# A nanobody against an Ltp family lipoprotein from Nocardioides

Target sequence: MTASQENAIKSAESYLDMSGFSRQGLIDQLSSQYGDDYPRADAIFAVNHLDVDWNAEAVESAESYLDMSGFSRQGLIDQLSSQYGDQYTVAQATYAANKVGL

Starting nanobody, numbered sequentially like the target: QVQLVESGGGLVQAGGSLRLSCAASGLLIFKFPIGWFRQAPGKEREFVAAINRPSYVDYADSVKGRFTISRDNSKNTQYLQMNSLKPEDTAVYYCAASFLDVPTDSDSYDYWGQGTQVTVSS

Here is the predicted structure of the unmutated complex.
Amino acid sequence: MTASQENAIKSAESYLDMSGFSRQGLIDQLSSQYGDDYPRADAIFAVNHLDVDWNAEAVESAESYLDMSGFSRQGLIDQLSSQYGDQYTVAQATYAANKVGL
Amino acid sequence: QVQLVESGGGLVQAGGSLRLSCAASGLLIFKFPIGWFRQAPGKEREFVAAINRPSYVDYADSVKGRFTISRDNSKNTQYLQMNSLKPEDTAVYYCAASFLDVPTDSDSYDYWGQGTQVTVSS
Repeated sequence: MTASQENAIKSAESYLDMSGFSRQGLIDQLSSQYGDDYPRADAIFAVNHLDVDWNAEAVESAESYLDMSGFSRQGLIDQLSSQYGDQYTVAQATYAANKVGL
Repeated sequence: QVQLVESGGGLVQAGGSLRLSCAASGLLIFKFPIGWFRQAPGKEREFVAAINRPSYVDYADSVKGRFTISRDNSKNTQYLQMNSLKPEDTAVYYCAASFLDVPTDSDSYDYWGQGTQVTVSS
């Protein structure tokens, strides 16, 4: 592994420890100039290397939203799956809504 | 509990610069759209700039090229660098957090700071 790939993995691990992330959301956070500014290929490498359970991440994100505010089932699914929100797949967002009892 | 605390306001002469800070607790600033709004006396609150969670930035036309938004995720703090300040930039500046994507409407923001006064003398 390159030094950039190793550092991207460490950064990805740190983000996942702090909050739920979708696959695409984590790649974006690592590769954006307003995030960590890793080359996009290294962000993708890091995320693939970690073999994340994205359904579990979606549940964590759902729990965080419900700790902050009330949501209808569809409102939570929309928040989790929007391209301008968390960017989970609809299947992952639906799984999370079911798991948190909505 | 979500709290947003602005600082860095003050009095500056036209052409000068200020950097505002928005320190957050109870949420991670990289997970939510965080925006800056301002309100001058007798005017409605208006959008200034925001960073959305997929890390894209929007600016009001009146501040493009003069203001720069940035953040330091390790300090959970967002910054608004204001250069080439004009008397019409005089306002109370607020930071705010939203669940909604790309909100420029103040009604779409769920959490607000107390505001910091910026006064630009001619």

All structures here are computed rather than measured, as is every judgment that a mutation strengthens, weakens or preserves binding.

## The interface rim and the target's methionines

The first variant puts glycine in place of the binder's Ser55, which grazes the target's Ser32 from CDR2, and aspartate in place of Val102, a CDR3 residue with no lasting target contact. With these mutations, the binder's predicted hold loosens relative to the parent sequence, meaning the best design so far. No reliable bound structure emerges, and the sparse original contacts do not explain why.

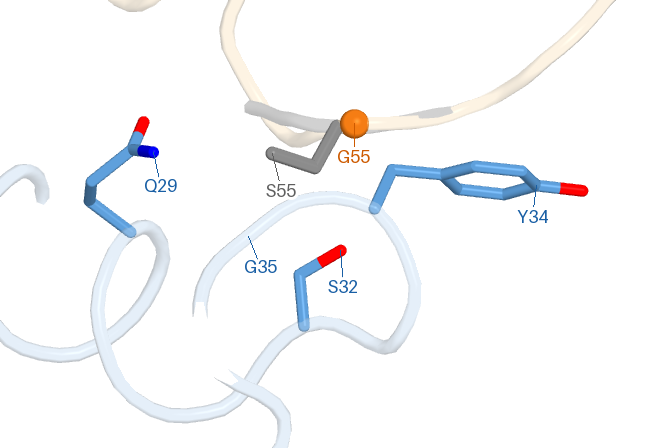
Glycine in place of Ser55, overlaid on the parent's pose near target Gln29, Ser32 and Tyr34, with the old side chain gray, the new one orange and target residues blue. In every panel, a dashed line is a polar contact in that particular model; only those that persist from model to model count as bonds in the text.

The next change is methionine in place of Leu28, isoleucine in place of Phe32 and tryptophan in place of Tyr111. In CDR1, Leu28 rests on the target's Met18 and Phe32 on its Met68, which Tyr111 of CDR3 only brushes. The predicted effect is a looser hold, and the binding arrangement becomes uncertain. Aromatic rings pair well with methionine, so losing Phe32 may matter, though the mutations cannot be separated.

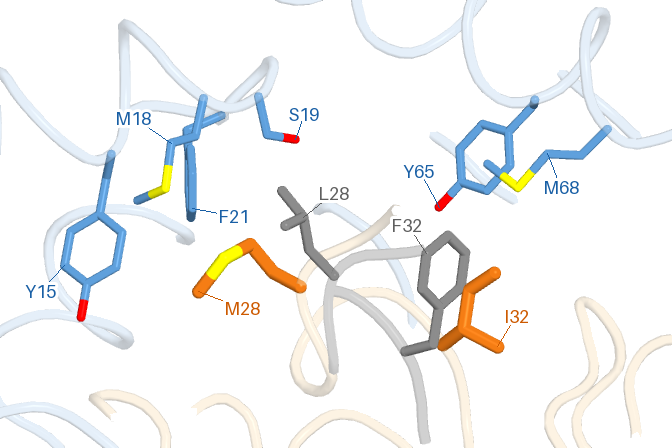
Methionine in place of Leu28 and isoleucine in place of Phe32, near target Met18 and Met68.

Another variant has tyrosine in place of Leu28, against target Met18, and isoleucine in place of Phe99. The CDR3 phenylalanine lies on target Met68, Ser69 and Phe71, with its backbone hydrogen-bonded to Gln79. The pair is likely an improvement, and this variant becomes the parent sequence. Tyr28 keeps the Met18 contact, while Ile99 settles against target Tyr65, Met68 and Phe71 without the Gln79 bond. The binder's framework Asn73 gains a hydrogen bond to the backbone of target Tyr34. A better nonpolar fit at either mutated site could be responsible.

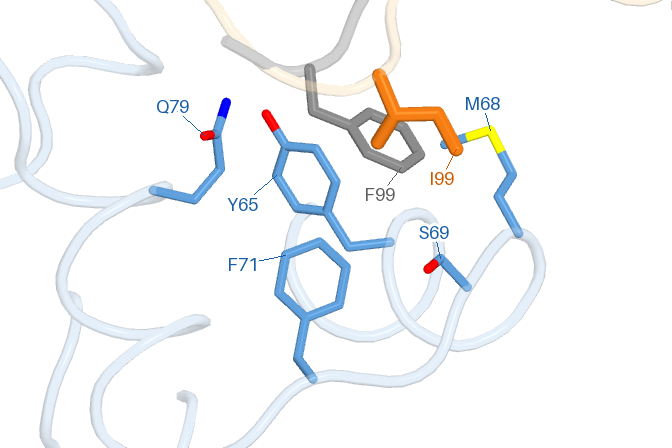
Isoleucine in place of Phe99, with target Tyr65, Met68, Phe71 and Gln79.

## Around the target's Asp86

Histidine in place of Arg53 comes together with methionine in place of Ile99. The CDR2 arginine forms a salt bridge with target Asp86, lies against Gly85 and bonds to its backbone; Ile99 occupies the Tyr65, Met68 and Phe71 patch. Against the parent sequence, these mutations lower predicted affinity. His53 makes no persistent contact, and binder Asp101 loses its own bond to the Gly85 backbone. Met99 touches target Met68 and Ser69 and restores the Gln79 bond. Histidine, short and mostly neutral, is probably a poor partner for Asp86.

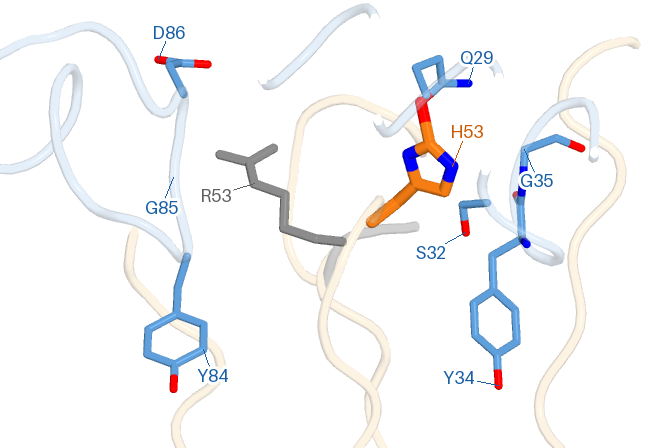
Histidine in place of Arg53, with target Tyr84, Gly85 and Asp86.

The binder's Lys31, in CDR1, also pairs with target Asp86 and donates a hydrogen bond to the backbone of Gly20. With asparagine in place of Lys31, the modelled hold loosens sharply, and the binder cannot be placed with any certainty. As the only mutation, asparagine accounts for the loss, probably because it lacks both the charge and the reach of lysine.

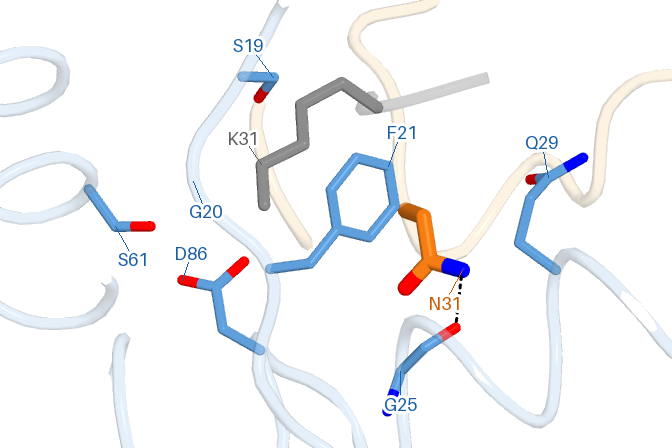
Asparagine in place of Lys31, near target Gly20, Phe21 and Asp86.

The following change spans all three loops: threonine in place of Tyr28, arginine in place of Pro54 and serine in place of Asp101. On the target, Tyr28 covers Met18; Pro54 meets Asp28 and Gln29 and bonds through its backbone to Ser32; Asp101 touches Tyr84 and bonds to the Gly85 backbone. The computed hold is far looser, with no dependable model of the complex. Lost packing, a crowded arginine or the missing hydrogen bond could each contribute.

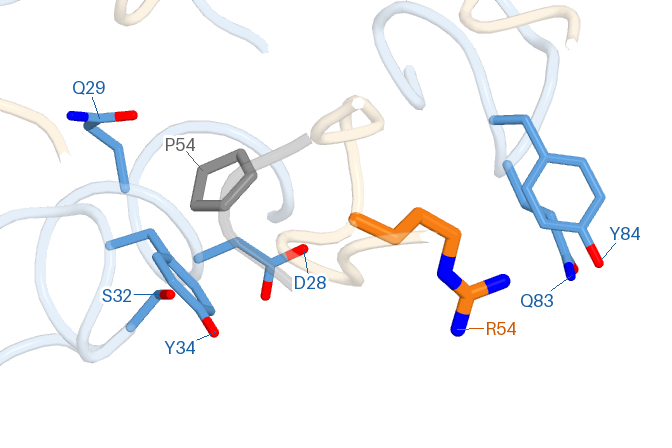
Arginine in place of Pro54, overlaid on the parent's pose near target Asp28, Gln29, Ser32 and Tyr84.

## The patch around the target's Tyr15 and Phe21

The binder's Phe30, in CDR1, nestles among target Tyr15, Met18, Phe21 and Gln29. Isoleucine in place of Phe30 is likely a setback. It reaches the same residues, although binder Asn73 loses its bond to target Tyr34. A broad, flat ring presumably fills this partly aromatic site better than a smaller, branched side chain.

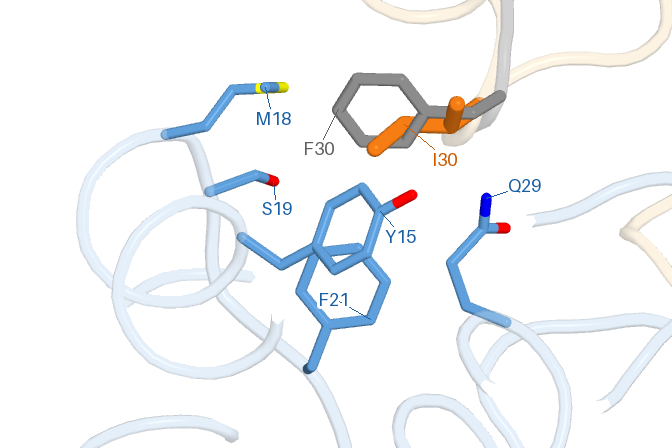
Isoleucine in place of Phe30, among target Tyr15, Met18, Phe21 and Gln29.

Serine in place of Phe30, at that same site, is paired with threonine in place of Val57, a CDR2 residue resting on target Tyr34. Taking the parent sequence as the baseline, predicted affinity falls steeply, and no trustworthy bound structure results. Both mutations bring hydroxyl groups to nonpolar contacts, which plausibly weakens the drive to bury them.

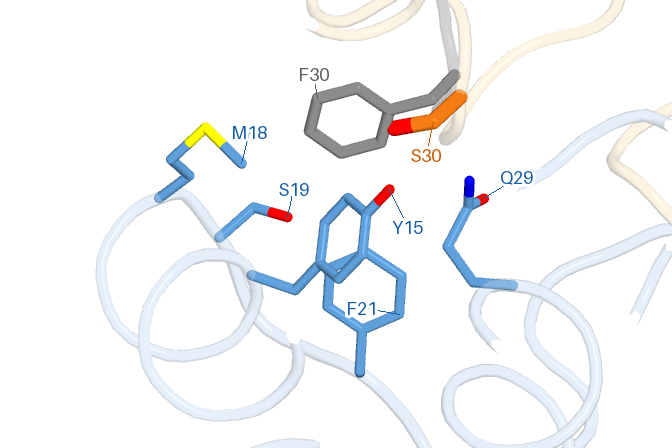
Serine in place of Phe30, near target Tyr15, Met18 and Phe21.

## The target's Tyr34 and Tyr84 loops and their surroundings

One variant rewrites a stretch of CDR2, with lysine in place of Arg53, serine in place of Pro54 and leucine in place of Ser55. Arg53 engages target Gly85 and Asp86, Pro54 meets target Asp28, Gln29 and Ser32, and Ser55 skims Asp28 and Ser32. With these mutations, the predicted hold tightens, and all are carried into a new parent sequence.

Lys53 preserves the salt bridge and bonds to target Tyr65. Ser54 lies against target Tyr84, and their backbones share a hydrogen bond. Leu55 packs against target Asp28 and Tyr34. Binder Arg71 gives up a bond to Tyr34, and Asp101 leaves Tyr84. Replacing proline frees a backbone NH and leucine adds nonpolar surface, so either may help, but neither is isolated here.

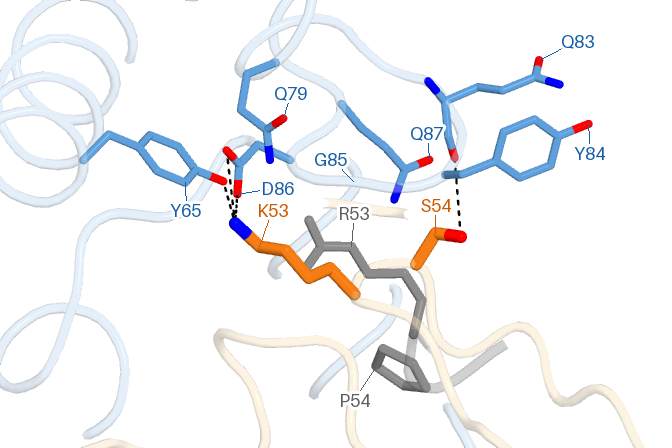
Lysine in place of Arg53 and serine in place of Pro54, with target Tyr65, Tyr84 and Asp86.

In CDR1, the next change is alanine in place of Phe30, which fills the site by target Tyr15 and Phe21, and tyrosine in place of Phe32, on target Met68. The expected effect is a looser hold. Tyr32 keeps its contact, but Ala30 only grazes Tyr15 and Gln29. Binder Tyr28 now reaches Tyr15 and Phe21, Asn73 switches its bond from target Tyr34 to Tyr15, and Ser54 and Ile99 lose their backbone bonds to the target. The rearrangement seems not to make up for the missing ring.

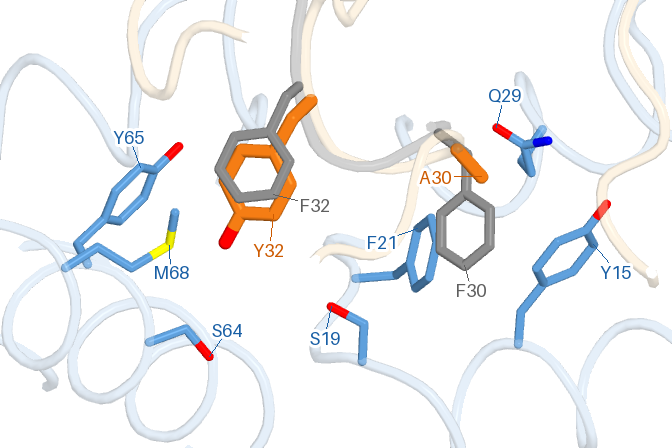
Alanine in place of Phe30 and tyrosine in place of Phe32, with target Tyr15, Phe21 and Met68.

Isoleucine in place of Ser54, the backbone partner of target Tyr84, accompanies tryptophan in place of Leu55, on target Asp28 and Tyr34. Together they are likely a setback. Ile54 touches target Tyr84 and Gln87 without the backbone bond, while Trp55 spreads over target Asp28, Gln29, Ser32, Tyr34 and Gly35. In CDR3, Leu100 leaves target Phe71 and Asp101 loses its Gly85 bond. The added bulk may buy local contact at the expense of the wider fit.

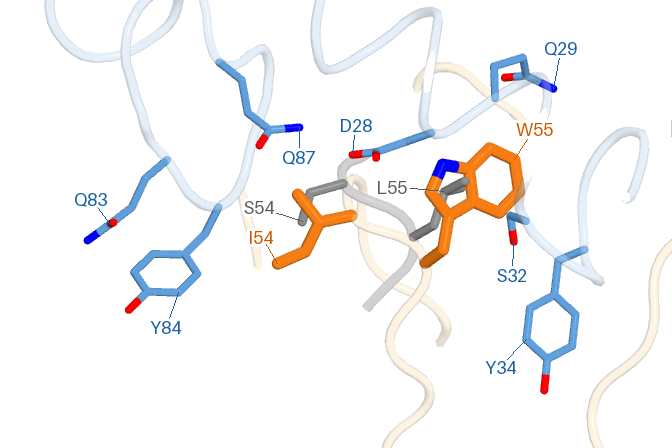
Isoleucine in place of Ser54 and tryptophan in place of Leu55, with target Gln29, Tyr34, Tyr84 and Gln87.

A further variant has proline in place of Tyr28, on target Met18, and valine in place of Leu55, on target Asp28 and Tyr34. Relative to the parent sequence, it lowers computed affinity. Pro28 has no stable partner, and Val55 retains only Asp28. Binder Ser54 comes away from target Tyr84, and Asn73 loses its Tyr34 bond. Both replacements appear too short to preserve the packing.

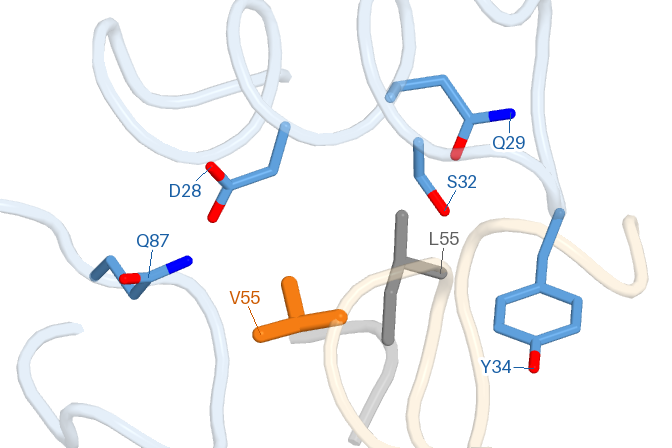
Valine in place of Leu55, near target Asp28 and Tyr34.

Histidine in place of Lys53 is combined with isoleucine in place of Ser54. The lysine engages target Tyr65, Gly85 and Asp86, and the serine adjoins target Tyr84. With this pair, the predicted hold loosens greatly, and the binder finds no convincing position. Each replacement has appeared in a weaker variant before; together they may undo both the salt bridge and the neighbouring backbone bond.

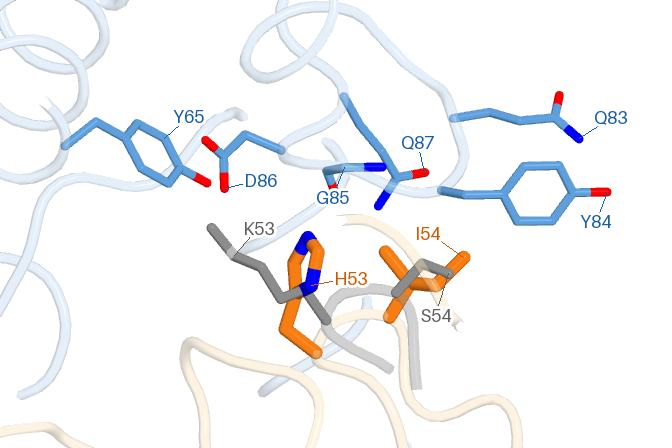
Histidine in place of Lys53 and isoleucine in place of Ser54, near target Tyr65, Tyr84 and Asp86.

The next change is solely aspartate in place of Leu55, against target Asp28 and Tyr34. The modelled hold is looser. Asp55 still touches Tyr34 and bonds to target Ser32. Binder Arg71 regains its Tyr34 bond and Asp101 meets target Gln79 and Gly85, but Ser54 loses its Tyr84 bond and Leu100 leaves target Phe71. A carboxylate near the target's acidic Asp28 probably suits this site less well than leucine.

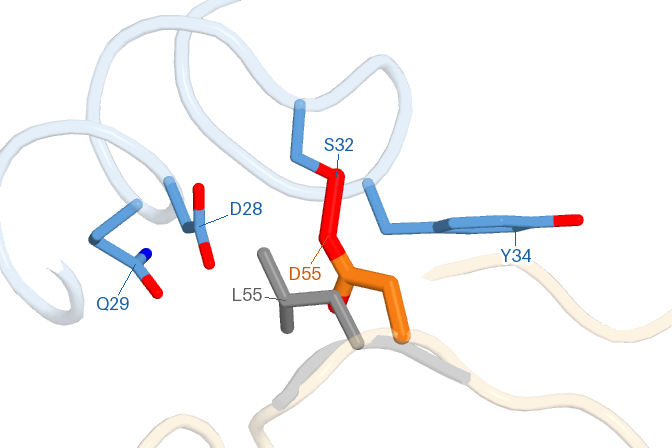
Aspartate in place of Leu55, with target Asp28, Ser32 and Tyr34.

Tryptophan in place of Ser54, where the binder's backbone meets that of target Tyr84, is likely a major setback. No credible complex is obtained. This lone mutation suggests that the close approach of the two backbones leaves little room for a large ring.

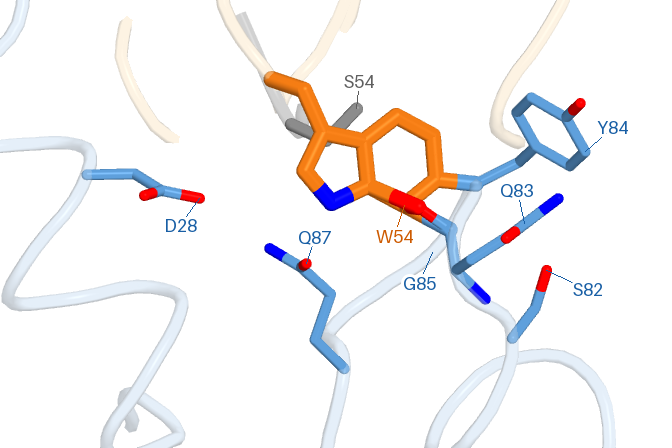
Tryptophan in place of Ser54, near target Gln83, Tyr84 and Gln87.

Arginine in place of Phe32, threonine in place of Ser54 and methionine in place of Ile99 arrive together. On the target, Phe32 touches Met68, Ser54 pairs with Tyr84, and Ile99 touches Tyr65 and Met68 while its backbone bonds to Gln79. Compared with the parent sequence, predicted affinity drops markedly, and the bound arrangement is unresolved. A charge beside Met68 or a branched side chain beside Tyr84 could be at fault.

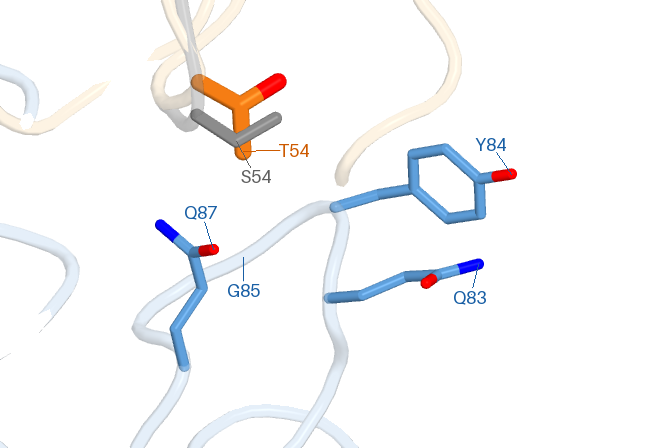
Threonine in place of Ser54, near target Tyr84 and Gln87.

The binder's Asn52, in CDR2, lies against target Tyr84. With methionine in place of Asn52, the predicted hold tightens greatly, and the mutation is kept. Met52 occupies the same contact, binder Tyr56 joins it on Tyr84, and Asp101 packs against target Gly85. Lys53 and Ile99 let go of target Tyr65, and Leu55 leaves target Asp28. A flexible, sulfur-containing side chain probably complements the aromatic ring better than an amide, which is costly to strip of water.

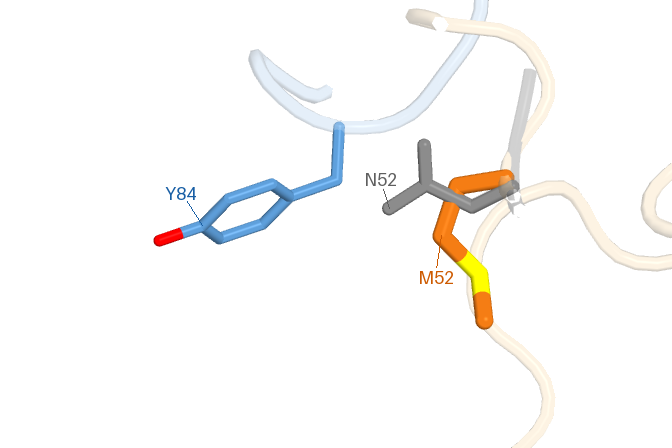
Methionine in place of Asn52, against target Tyr84.

## What the target asks of a binder

The Met52 variant is the best overall, with a confidently modelled interface and far stronger predicted binding than the starting nanobody. It carries Tyr28, Met52, Lys53, Ser54, Leu55 and Ile99.

Final sequence: QVQLVESGGGLVQAGGSLRLSCAASGLYIFKFPIGWFRQAPGKEREFVAAIMKSLYVDYADSVKGRFTISRDNSKNTQYLQMNSLKPEDTAVYYCAASILDVPTDSDSYDYWGQGTQVTVSS

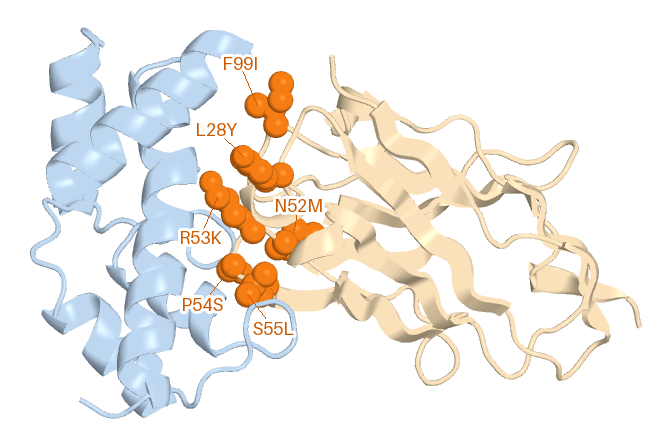
The whole final complex, with the target pale blue, the binder pale orange and side chains that differ from the start as orange spheres.

The predictions favor nonpolar cover for the target's aromatic residues and methionines. The clearest cases are binder Met52 on target Tyr84 and Phe30 among target Tyr15, Met18, Phe21 and Gln29. Leu55 and Val57 cover target Tyr34. Tyr28 on target Met18, and Phe32 and Ile99 on Met68, fit the pattern, although these were never varied alone.

The models also favor a long, positive side chain at binder position 53 to pair with target Asp86, and a small serine at 54 beside the backbone of target Tyr84. Lysine is preferred to asparagine at 31, even though in the final model it only rests on target Ser19. Binder Asp101 bonds to target Tyr65, Gln79 and the Asp86 backbone, despite the nearby like charge.

The predictions argue against shrinking binder Phe30, removing the positive charge at 31 or 53, adding bulk at 54, and placing an acid at 55.